# Minibinder variants against a Rickettsia DUF3168 protein

The target is a DUF3168 domain-containing protein from Rickettsia.

Target sequence: MYHDFIYNLQLSLYKLLINDNEIKTKINKIYFSVVQDAKCPFLLVNILNVNNISTNVQNIMQLEFEICIFTNDKNRNIALSLASKISDKIEHHSFENVAGIKTNKIEFQTSQDLVSTKLVMNYQALLKQKIGV

Starting binder: SRARRRSYRVTSAAVHVPRARLPALLEALERAARARGMRPSLGNTPERVRYPPPDESRILLVFVAPAEDPSHLDVILYLLRRRPQ

This is the structural model for those sequences.
Amino acid sequence: MYHDFIYNLQLSLYKLLINDNEIKTKINKIYFSVVQDAKCPFLLVNILNVNNISTNVQNIMQLEFEICIFTNDKNRNIALSLASKISDKIEHHSFENVAGIKTNKIEFQTSQDLVSTKLVMNYQALLKQKIGV
Amino acid sequence: SRARRRSYRVTSAAVHVPRARLPALLEALERAARARGMRPSLGNTPERVRYPPPDESRILLVFVAPAEDPSHLDVILYLLRRRPQ
Repeated sequence: MYHDFIYNLQLSLYKLLINDNEIKTKINKIYFSVVQDAKCPFLLVNILNVNNISTNVQNIMQLEFEICIFTNDKNRNIALSLASKISDKIEHHSFENVAGIKTNKIEFQTSQDLVSTKLVMNYQALLKQKIGV
Repeated sequence: SRARRRSYRVTSAAVHVPRARLPALLEALERAARARGMRPSLGNTPERVRYPPPDESRILLVFVAPAEDPSHLDVILYLLRRRPQ
């Protein structure tokens, strides 16, 4: 069922990120939903869409997620350093039940508070299929 | 093949709660889900709870994760809403 894919990917992403010493020492917390009063630097993992795109021959599951990096560094050095490390970890990690992860885009965006630096990394995960149910 | 295609937009919320408050929170979430026509699925665990309506137009997922403070938990809610196709 697709909720198993969401849960397993979310848990794997959390473990991958929090177990890296460079990432752990540079951030205060990893969040999975928008929060008020979060202290920079922090990461936000958003799951955006789940697509079951099936053919007559196989079921195809895609999950779109993003990792948002929020920092107070006006020169963007901490955000870029985190993005580089996170990108490397995701591209080289073998996720259980995931056939592949593709980077869609990485871009700076205007944060809601208009002061912090926000860097968004958007991904597509292609999930391994289970037939039926 | 149209009957096999399902796309969902996902929205989320998170609640940071003391461990002792988790049973009450889960009961409140179940009441809210049932009031909206959702029912618990088979195979739920305390860490993963699913509430589909029969047509799967809206699905509530509840995940319970450890918080940095060991006396607390992070409860993450995903609401999956079926996209028109």

All structures and effects described here are model predictions, and none has been checked by experiment.

## The rim and the sheet facing the target helix

What does p.Arg83Leu do to the starting binder?

Result: The predicted effect is neutral. Binder position 83 lies in a loop, where arginine and leucine alike only graze target Asn49, so its charge seems to matter little. The starting binder remains the working design.

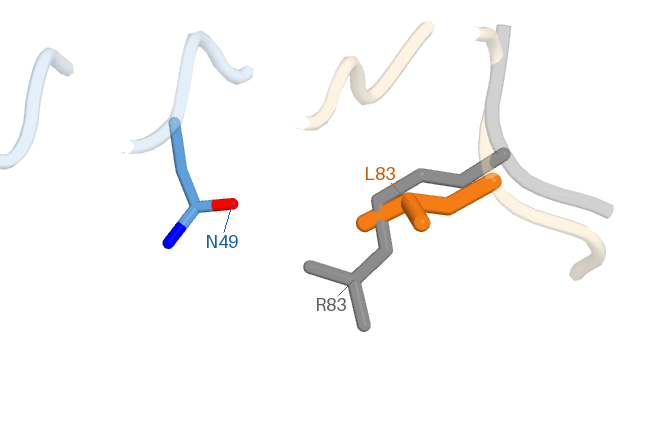
The change p.Arg83Leu beside target Asn49, with the old side chain in gray, the new one in orange and the target in blue. Throughout, dashed lines are the polar contacts of just the one model drawn; some don't hold up in repeat predictions, and the text doesn't count them.

How does p.Phe63Val fare?

Result: Its predicted effect is also neutral, and Phe63 stays. On the binder's third strand, valine rests against target Tyr7 as phenylalanine does, while binder Glu47 picks up contact with that tyrosine and binder Leu61 with target Ile6. A smaller hydrophobic group can apparently stand in for the ring.

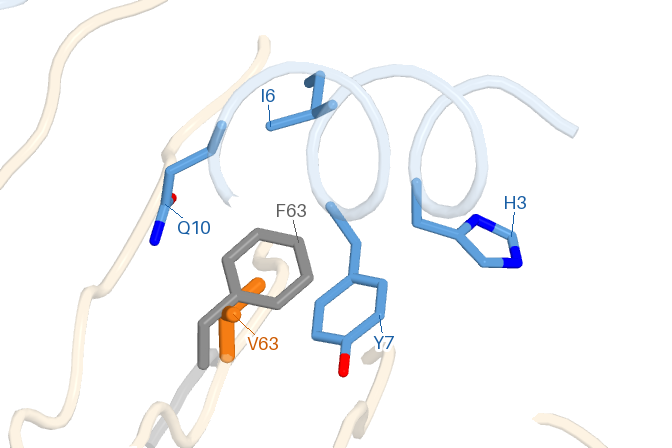
The change p.Phe63Val with target His3, Ile6, Tyr7 and Gln10.

What follows from p.Arg5Trp + p.Leu61Tyr?

Result: The prediction is essentially unchanged, and neither change is kept. Binder Trp5 lies against target Ile53, as the arginine does. Binder Tyr61 retains the leucine's contact with target His3 and also reaches Ile6, but the extra aromatic surface brings no evident benefit.

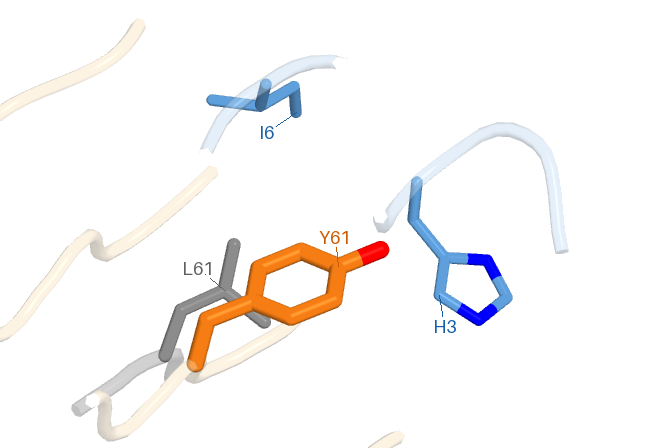
The change p.Leu61Tyr with target His3 and Ile6.

## The binder's strands

What happens with p.Tyr8Asp + p.Ser12Tyr?

Result: The predicted effect is negative, so the pair is dropped. In the working design's first strand, Tyr8 pairs backbone to backbone with target Val50, and binder Ser12 hydrogen-bonds to the backbone of target Phe32. The candidate cannot be placed reliably on the target. Aspartate suits strands poorly and tyrosine may crowd position 12, but both explanations are conjecture.

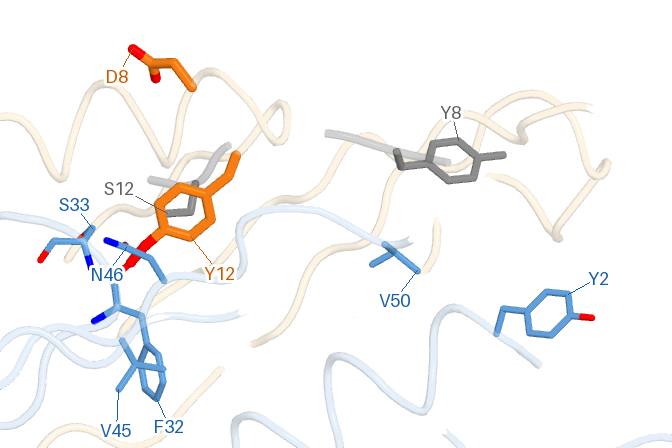
The changes p.Tyr8Asp + p.Ser12Tyr with target residues including Phe32, Ser33, Asn46 and Val50.

Where does p.Arg48Pro + p.Ile76Gln lead?

Result: This candidate has a negative predicted effect and is set aside. Binder Arg48 forms a salt bridge with target Asp4 and leans on Tyr7, whereas binder Ile76 only brushes target Gln10. The new complex is too uncertain to read contacts from. Proline removes the charge and could distort the second strand, though its share of the loss is not isolated.

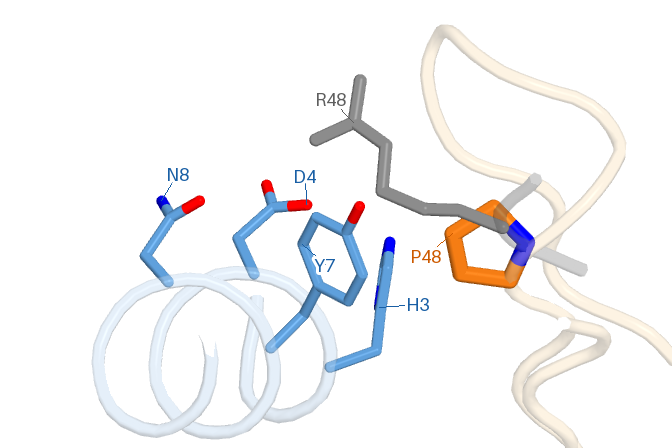
The change p.Arg48Pro with target His3, Asp4, Tyr7 and Asn8.

What about p.Ser12Leu + p.Phe63Leu?

Result: The effect is predicted to be negative, and the working design stands. No dependable binding arrangement emerges. Leucine cannot reproduce the serine side chain's hydrogen bond to target Phe32. Because binder position 63 tolerates valine, suspicion falls more on position 12, although neither leucine is tried alone.

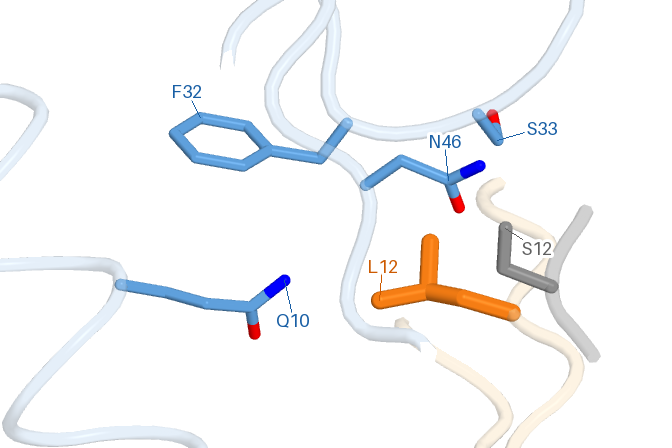
The change p.Ser12Leu with target Gln10, Phe32, Ser33 and Asn46.

## The binder's termini

How does p.Arg2Pro + p.Arg83Leu compare?

Result: The predicted effect is positive, and both changes enter the working design. Binder Arg2 has no lasting contact, whereas Pro2 lightly touches target Ser54 and binder Ser1 gains a hydrogen bond to target Asn56. Leu83 makes no consistent contact. Since p.Arg83Leu alone is neutral, proline probably contributes, perhaps by stiffening the terminal loop.

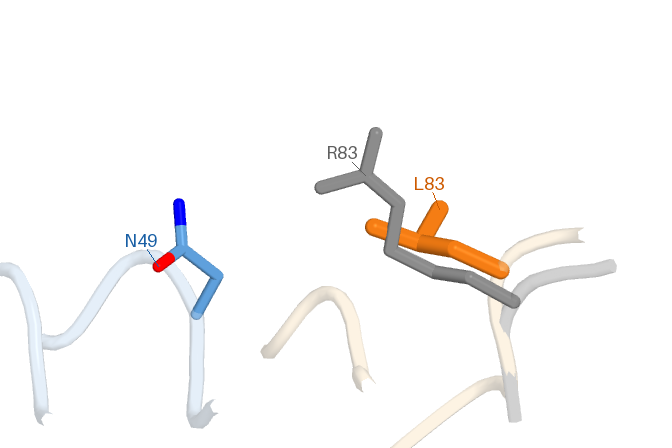
The change p.Arg83Leu with target Asn49.

What is the effect of p.Pro2Asn + p.Arg4Asn?

Result: It is negative in the prediction, so Pro2 and Arg4 stay. In the working design, Arg4 shares a backbone hydrogen bond with target Ser54, but Asn4 merely skims target Asn52 and Ser54. Binder Asn2 finds no steady partner, and the bond from binder Ser1 to target Asn56 disappears. This end of the strand pairing seems to fray.

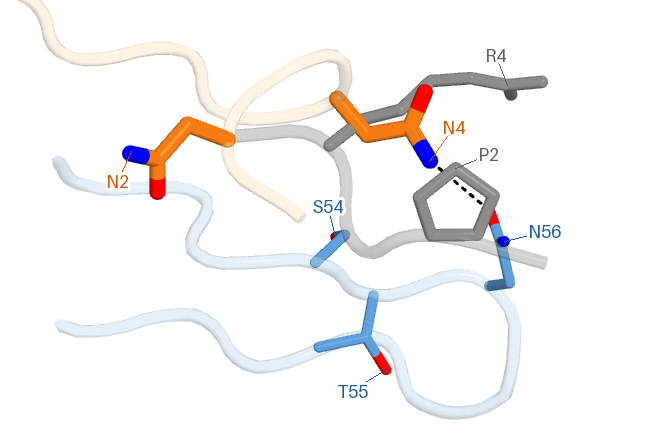
The changes p.Pro2Asn + p.Arg4Asn with target Ser54, Thr55 and Asn56.

## The paired strands and the helix face

What comes of p.Ser12Gln + p.Phe63Tyr?

Result: The predicted effect is large and positive, and both changes are carried forward. Binder Gln12 keeps the serine's hydrogen bond to the backbone of target Phe32. It adds bonds to target Gln10 and the backbones of Val45 and Ile47, and rests against Asn46. Its longer reach and its amide, both donor and acceptor, appear to suit this polar site.

Binder Tyr63 stays against target Tyr7, gives up the phenylalanine's contact with Ile6 and hydrogen-bonds to Asp4, which a phenylalanine side chain cannot do. Because the changes arrive together, neither can claim the gain alone.

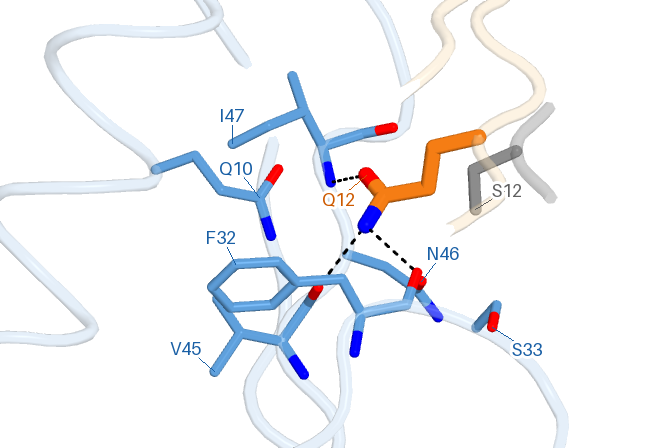
The change p.Ser12Gln with target Gln10, Phe32, Ser33, Val45, Asn46 and Ile47.

How does the design respond to p.Ala14Val + p.Ile76Arg?

Result: With a negative predicted effect, this pair is left out. The backbone of binder Ala14 hydrogen-bonds to target Ser33, while Val14 makes only glancing contact. Binder Arg76 lies against target Phe32, as isoleucine does, and reaches Tyr7. Meanwhile binder Gln12 loses its bond to target Val45 and its packing against Asn46, suggesting that added bulk nearby disturbs its fit.

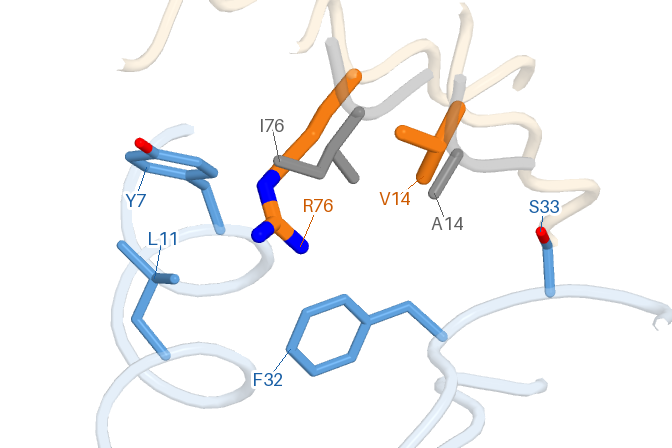
The changes p.Ala14Val + p.Ile76Arg with target Tyr7, Leu11, Phe32 and Ser33.

What does p.Arg4Phe + p.Val10Tyr bring?

Result: The predicted effect is negative, and neither change is adopted. Binder Phe4 contacts target Tyr2, and the backbone bond to target Ser54 is gone. Binder Tyr10 keeps its backbone pairing with target Leu48 and hydrogen-bonds to His3, but trades packing against Leu48 and Asn49 for Ile6 and Val50. Binder Tyr78 and Leu80 both lose target Ile6, so the larger ring may be displacing existing contacts.

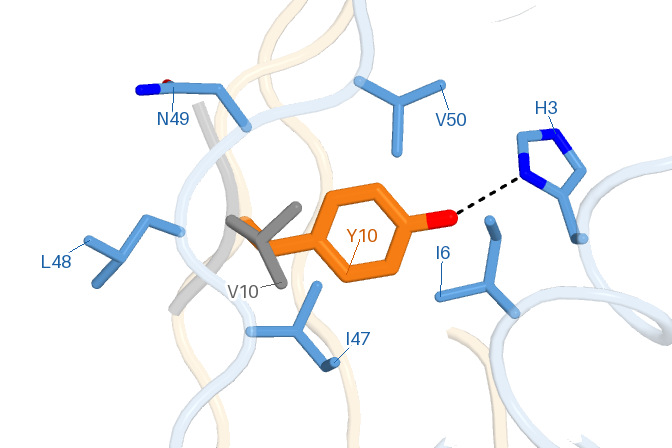
The change p.Val10Tyr with target His3, Ile6 and Ile47 through Val50.

And p.Val10Met + p.Tyr63Arg?

Result: Here too the predicted effect is negative, leaving the working design as it is. Binder Met10 keeps its backbone bond and reaches target Ile6, but no longer packs against Leu48 or Asn49. Binder Arg63 retains target Tyr7 and forms a salt bridge with Asp4. That apparently fails to offset the hydrogen bonds lost from binder Gln12 to target Phe32 and Val45, and from binder Arg4 to target Ser54.

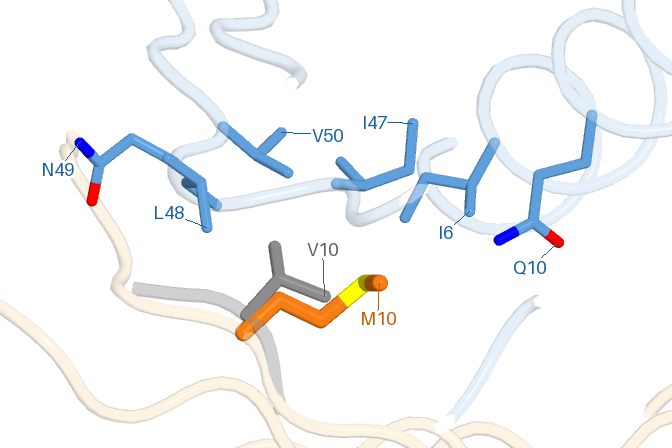
The change p.Val10Met with target Ile6, Gln10 and Ile47 through Val50.

What happens with p.Leu42Pro?

Result: The predicted effect is neutral, and Leu42 is retained. Neither residue engages the target consistently from this binder loop, which seems able to accommodate proline's restricted backbone.

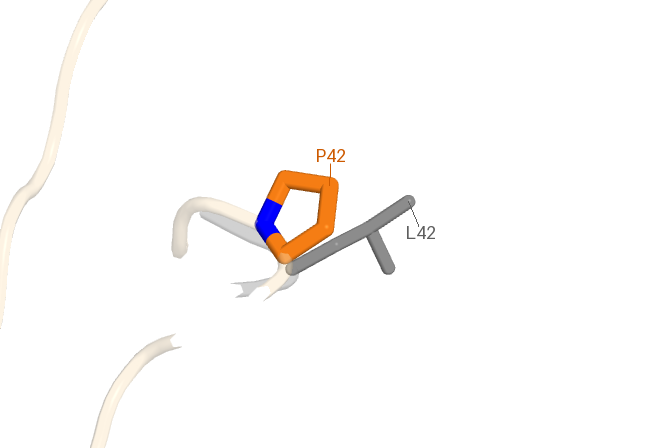
The change p.Leu42Pro, with no target residue near enough to show.

How does p.Arg4His + p.Tyr63Trp turn out?

Result: The candidate is passed over, its predicted effect being negative. Binder His4 preserves the backbone bond to target Ser54. Binder Trp63 spreads across target Tyr7, Gln10 and Leu11 but lacks the tyrosine's hydrogen bond to Asp4, and binder Gln12 stops packing against target Asn46. Broader coverage may be a poor trade for that polar fit, though the histidine could also contribute.

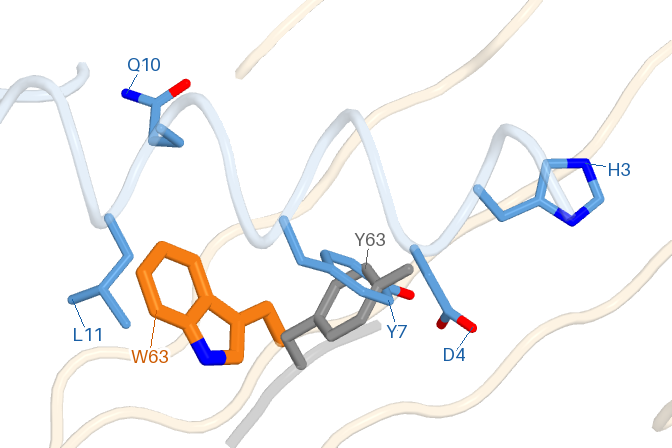
The change p.Tyr63Trp with target His3, Asp4, Tyr7, Gln10 and Leu11.

What does p.Tyr63Ser + p.Tyr78Trp do?

Result: Its predicted effect is negative, so both tyrosines stay. Binder Ser63 still touches target Tyr7 but seems too short to bond with Asp4. On the binder's fourth strand, Trp78 keeps the packing against target Ile6, Tyr7 and Gln10 and adds Ile47, yet loses the hydrogen bond to Gln10. The backbone bond from binder Arg4 to target Ser54 also goes. These missing bonds plausibly account for the decline.

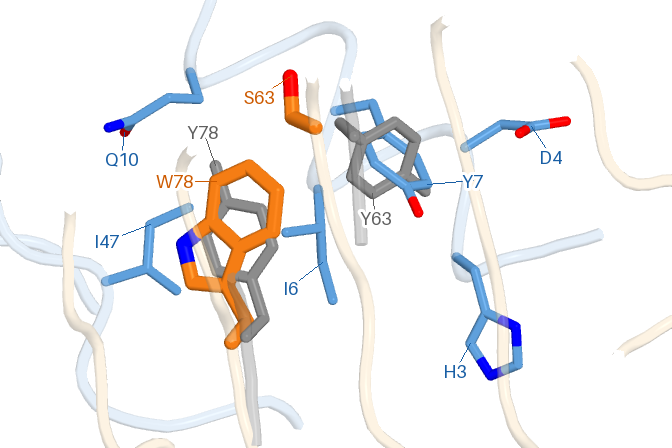
The changes p.Tyr63Ser + p.Tyr78Trp with target residues including Asp4, Tyr7, Gln10 and Ile47.

Where does p.Ser7Arg + p.Arg48Gln leave the design?

Result: A negative effect is predicted, and the pair is not kept. Binder Arg7 lies against target Asn51 without the serine's hydrogen bond. Uncharged binder Gln48 hardly meets target Asp4, which forms its salt bridge with binder Arg50 instead. Binder Arg4 also loses its backbone bond to target Ser54, and the substitute bridge appears insufficient to compensate.

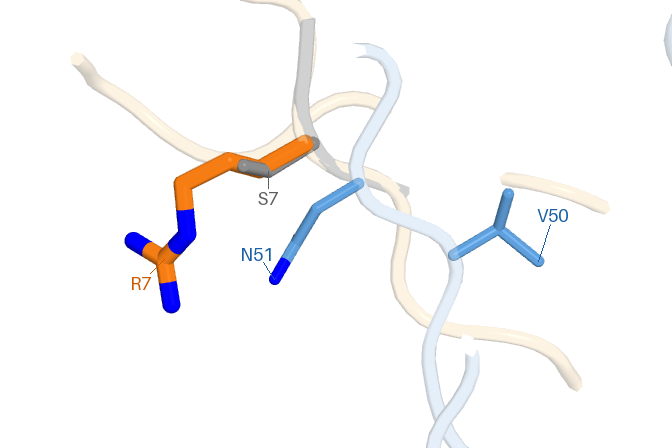
The change p.Ser7Arg with target Val50 and Asn51.

## The loops around the interface

How does p.Ala3Thr + p.Glu56Val fare?

Result: The predicted effect is neutral, and the working design is unchanged. Like alanine, binder Thr3 only brushes target Ser54 and Thr55, adding a faint touch on Ile53. Binder position 56 has no stable contact with either side chain, so there seems little to gain or lose.

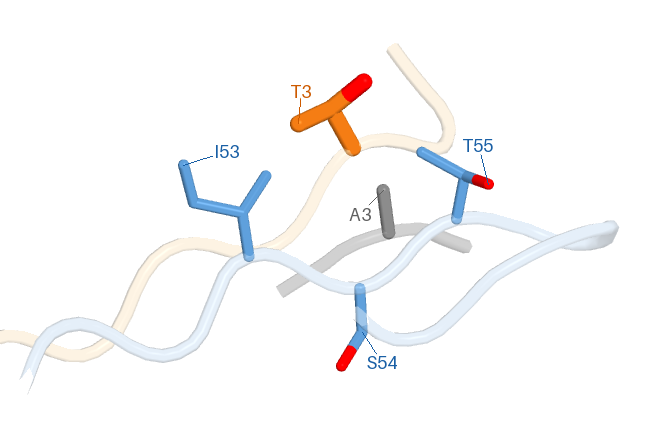
The change p.Ala3Thr with target Ile53, Ser54 and Thr55.

What follows from p.Pro52Ala?

Result: This change has a positive predicted effect and joins the working design. Neither proline nor alanine in this binder loop holds a contact with the target. Binder Tyr63 gains packing against target Asp4, but the contacts do not really explain the improvement.

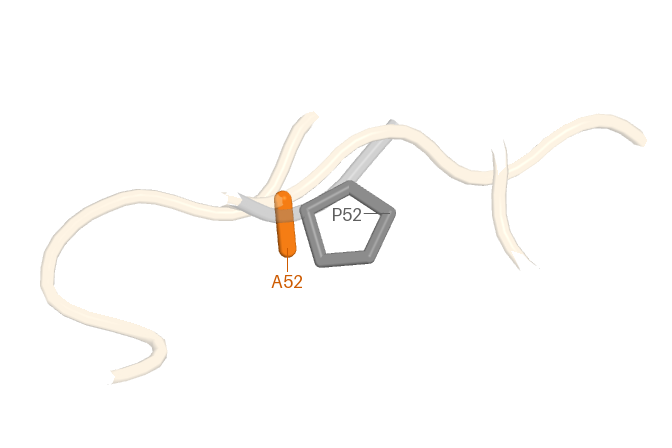
The change p.Pro52Ala, with no target residue close enough to draw.

## The interface as a whole

The best design overall carries p.Arg2Pro + p.Ser12Gln + p.Pro52Ala + p.Phe63Tyr + p.Arg83Leu. Relative to the start, the predicted effect is strongly positive, and the interface is modelled with confidence.

Its sequence: SPARRRSYRVTQAAVHVPRARLPALLEALERAARARGMRPSLGNTPERVRYAPPDESRILLVYVAPAEDPSHLDVILYLLRRLPQ

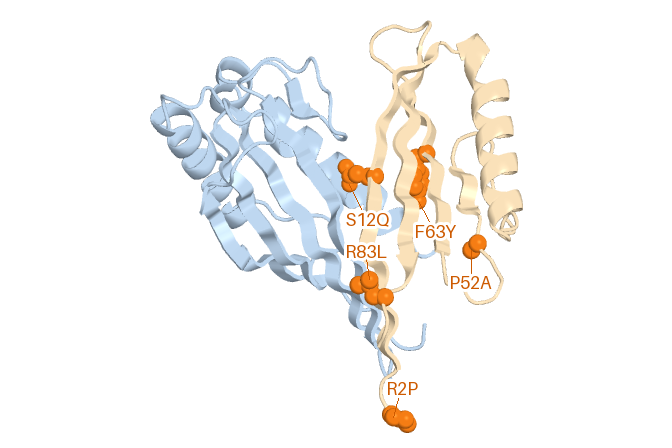
The whole complex, with the target in pale blue, the binder in pale orange and side chains that differ from the start as orange spheres.

What does this target want from a binder?

The predictions favor a strand that pairs with the target's own, with binder positions 4, 6, 8 and 10 bonded through the backbone to target Ser54, Asn52, Val50 and Leu48. Along that binder strand, they favor a small hydrogen-bonding serine at 7, a compact valine at 10, a glutamine at 12 that reaches the target backbone, and a small alanine at 14.

Against the target helix, they favor side chains that combine packing with a polar bond: binder Tyr63 and Arg48 directed at target Asp4, and binder Tyr78 at target Gln10. Hydrophobic binder residues Leu61, Ile76 and Leu80 cover target His3, Phe32 and Ile6, respectively. In the binder's loops, Pro2 and Ala52 are preferred despite little or no direct contact.

The predictions disfavor candidates with leucine or tyrosine at binder position 12, added bulk at 10 or 14, aspartate at 8, loss of arginine at 4 or 48, or tryptophan in place of Tyr63 or Tyr78. These warnings come from paired changes, so each is tentative for the single residue. Across the series, new contacts tend not to help when they come at the cost of existing hydrogen bonds.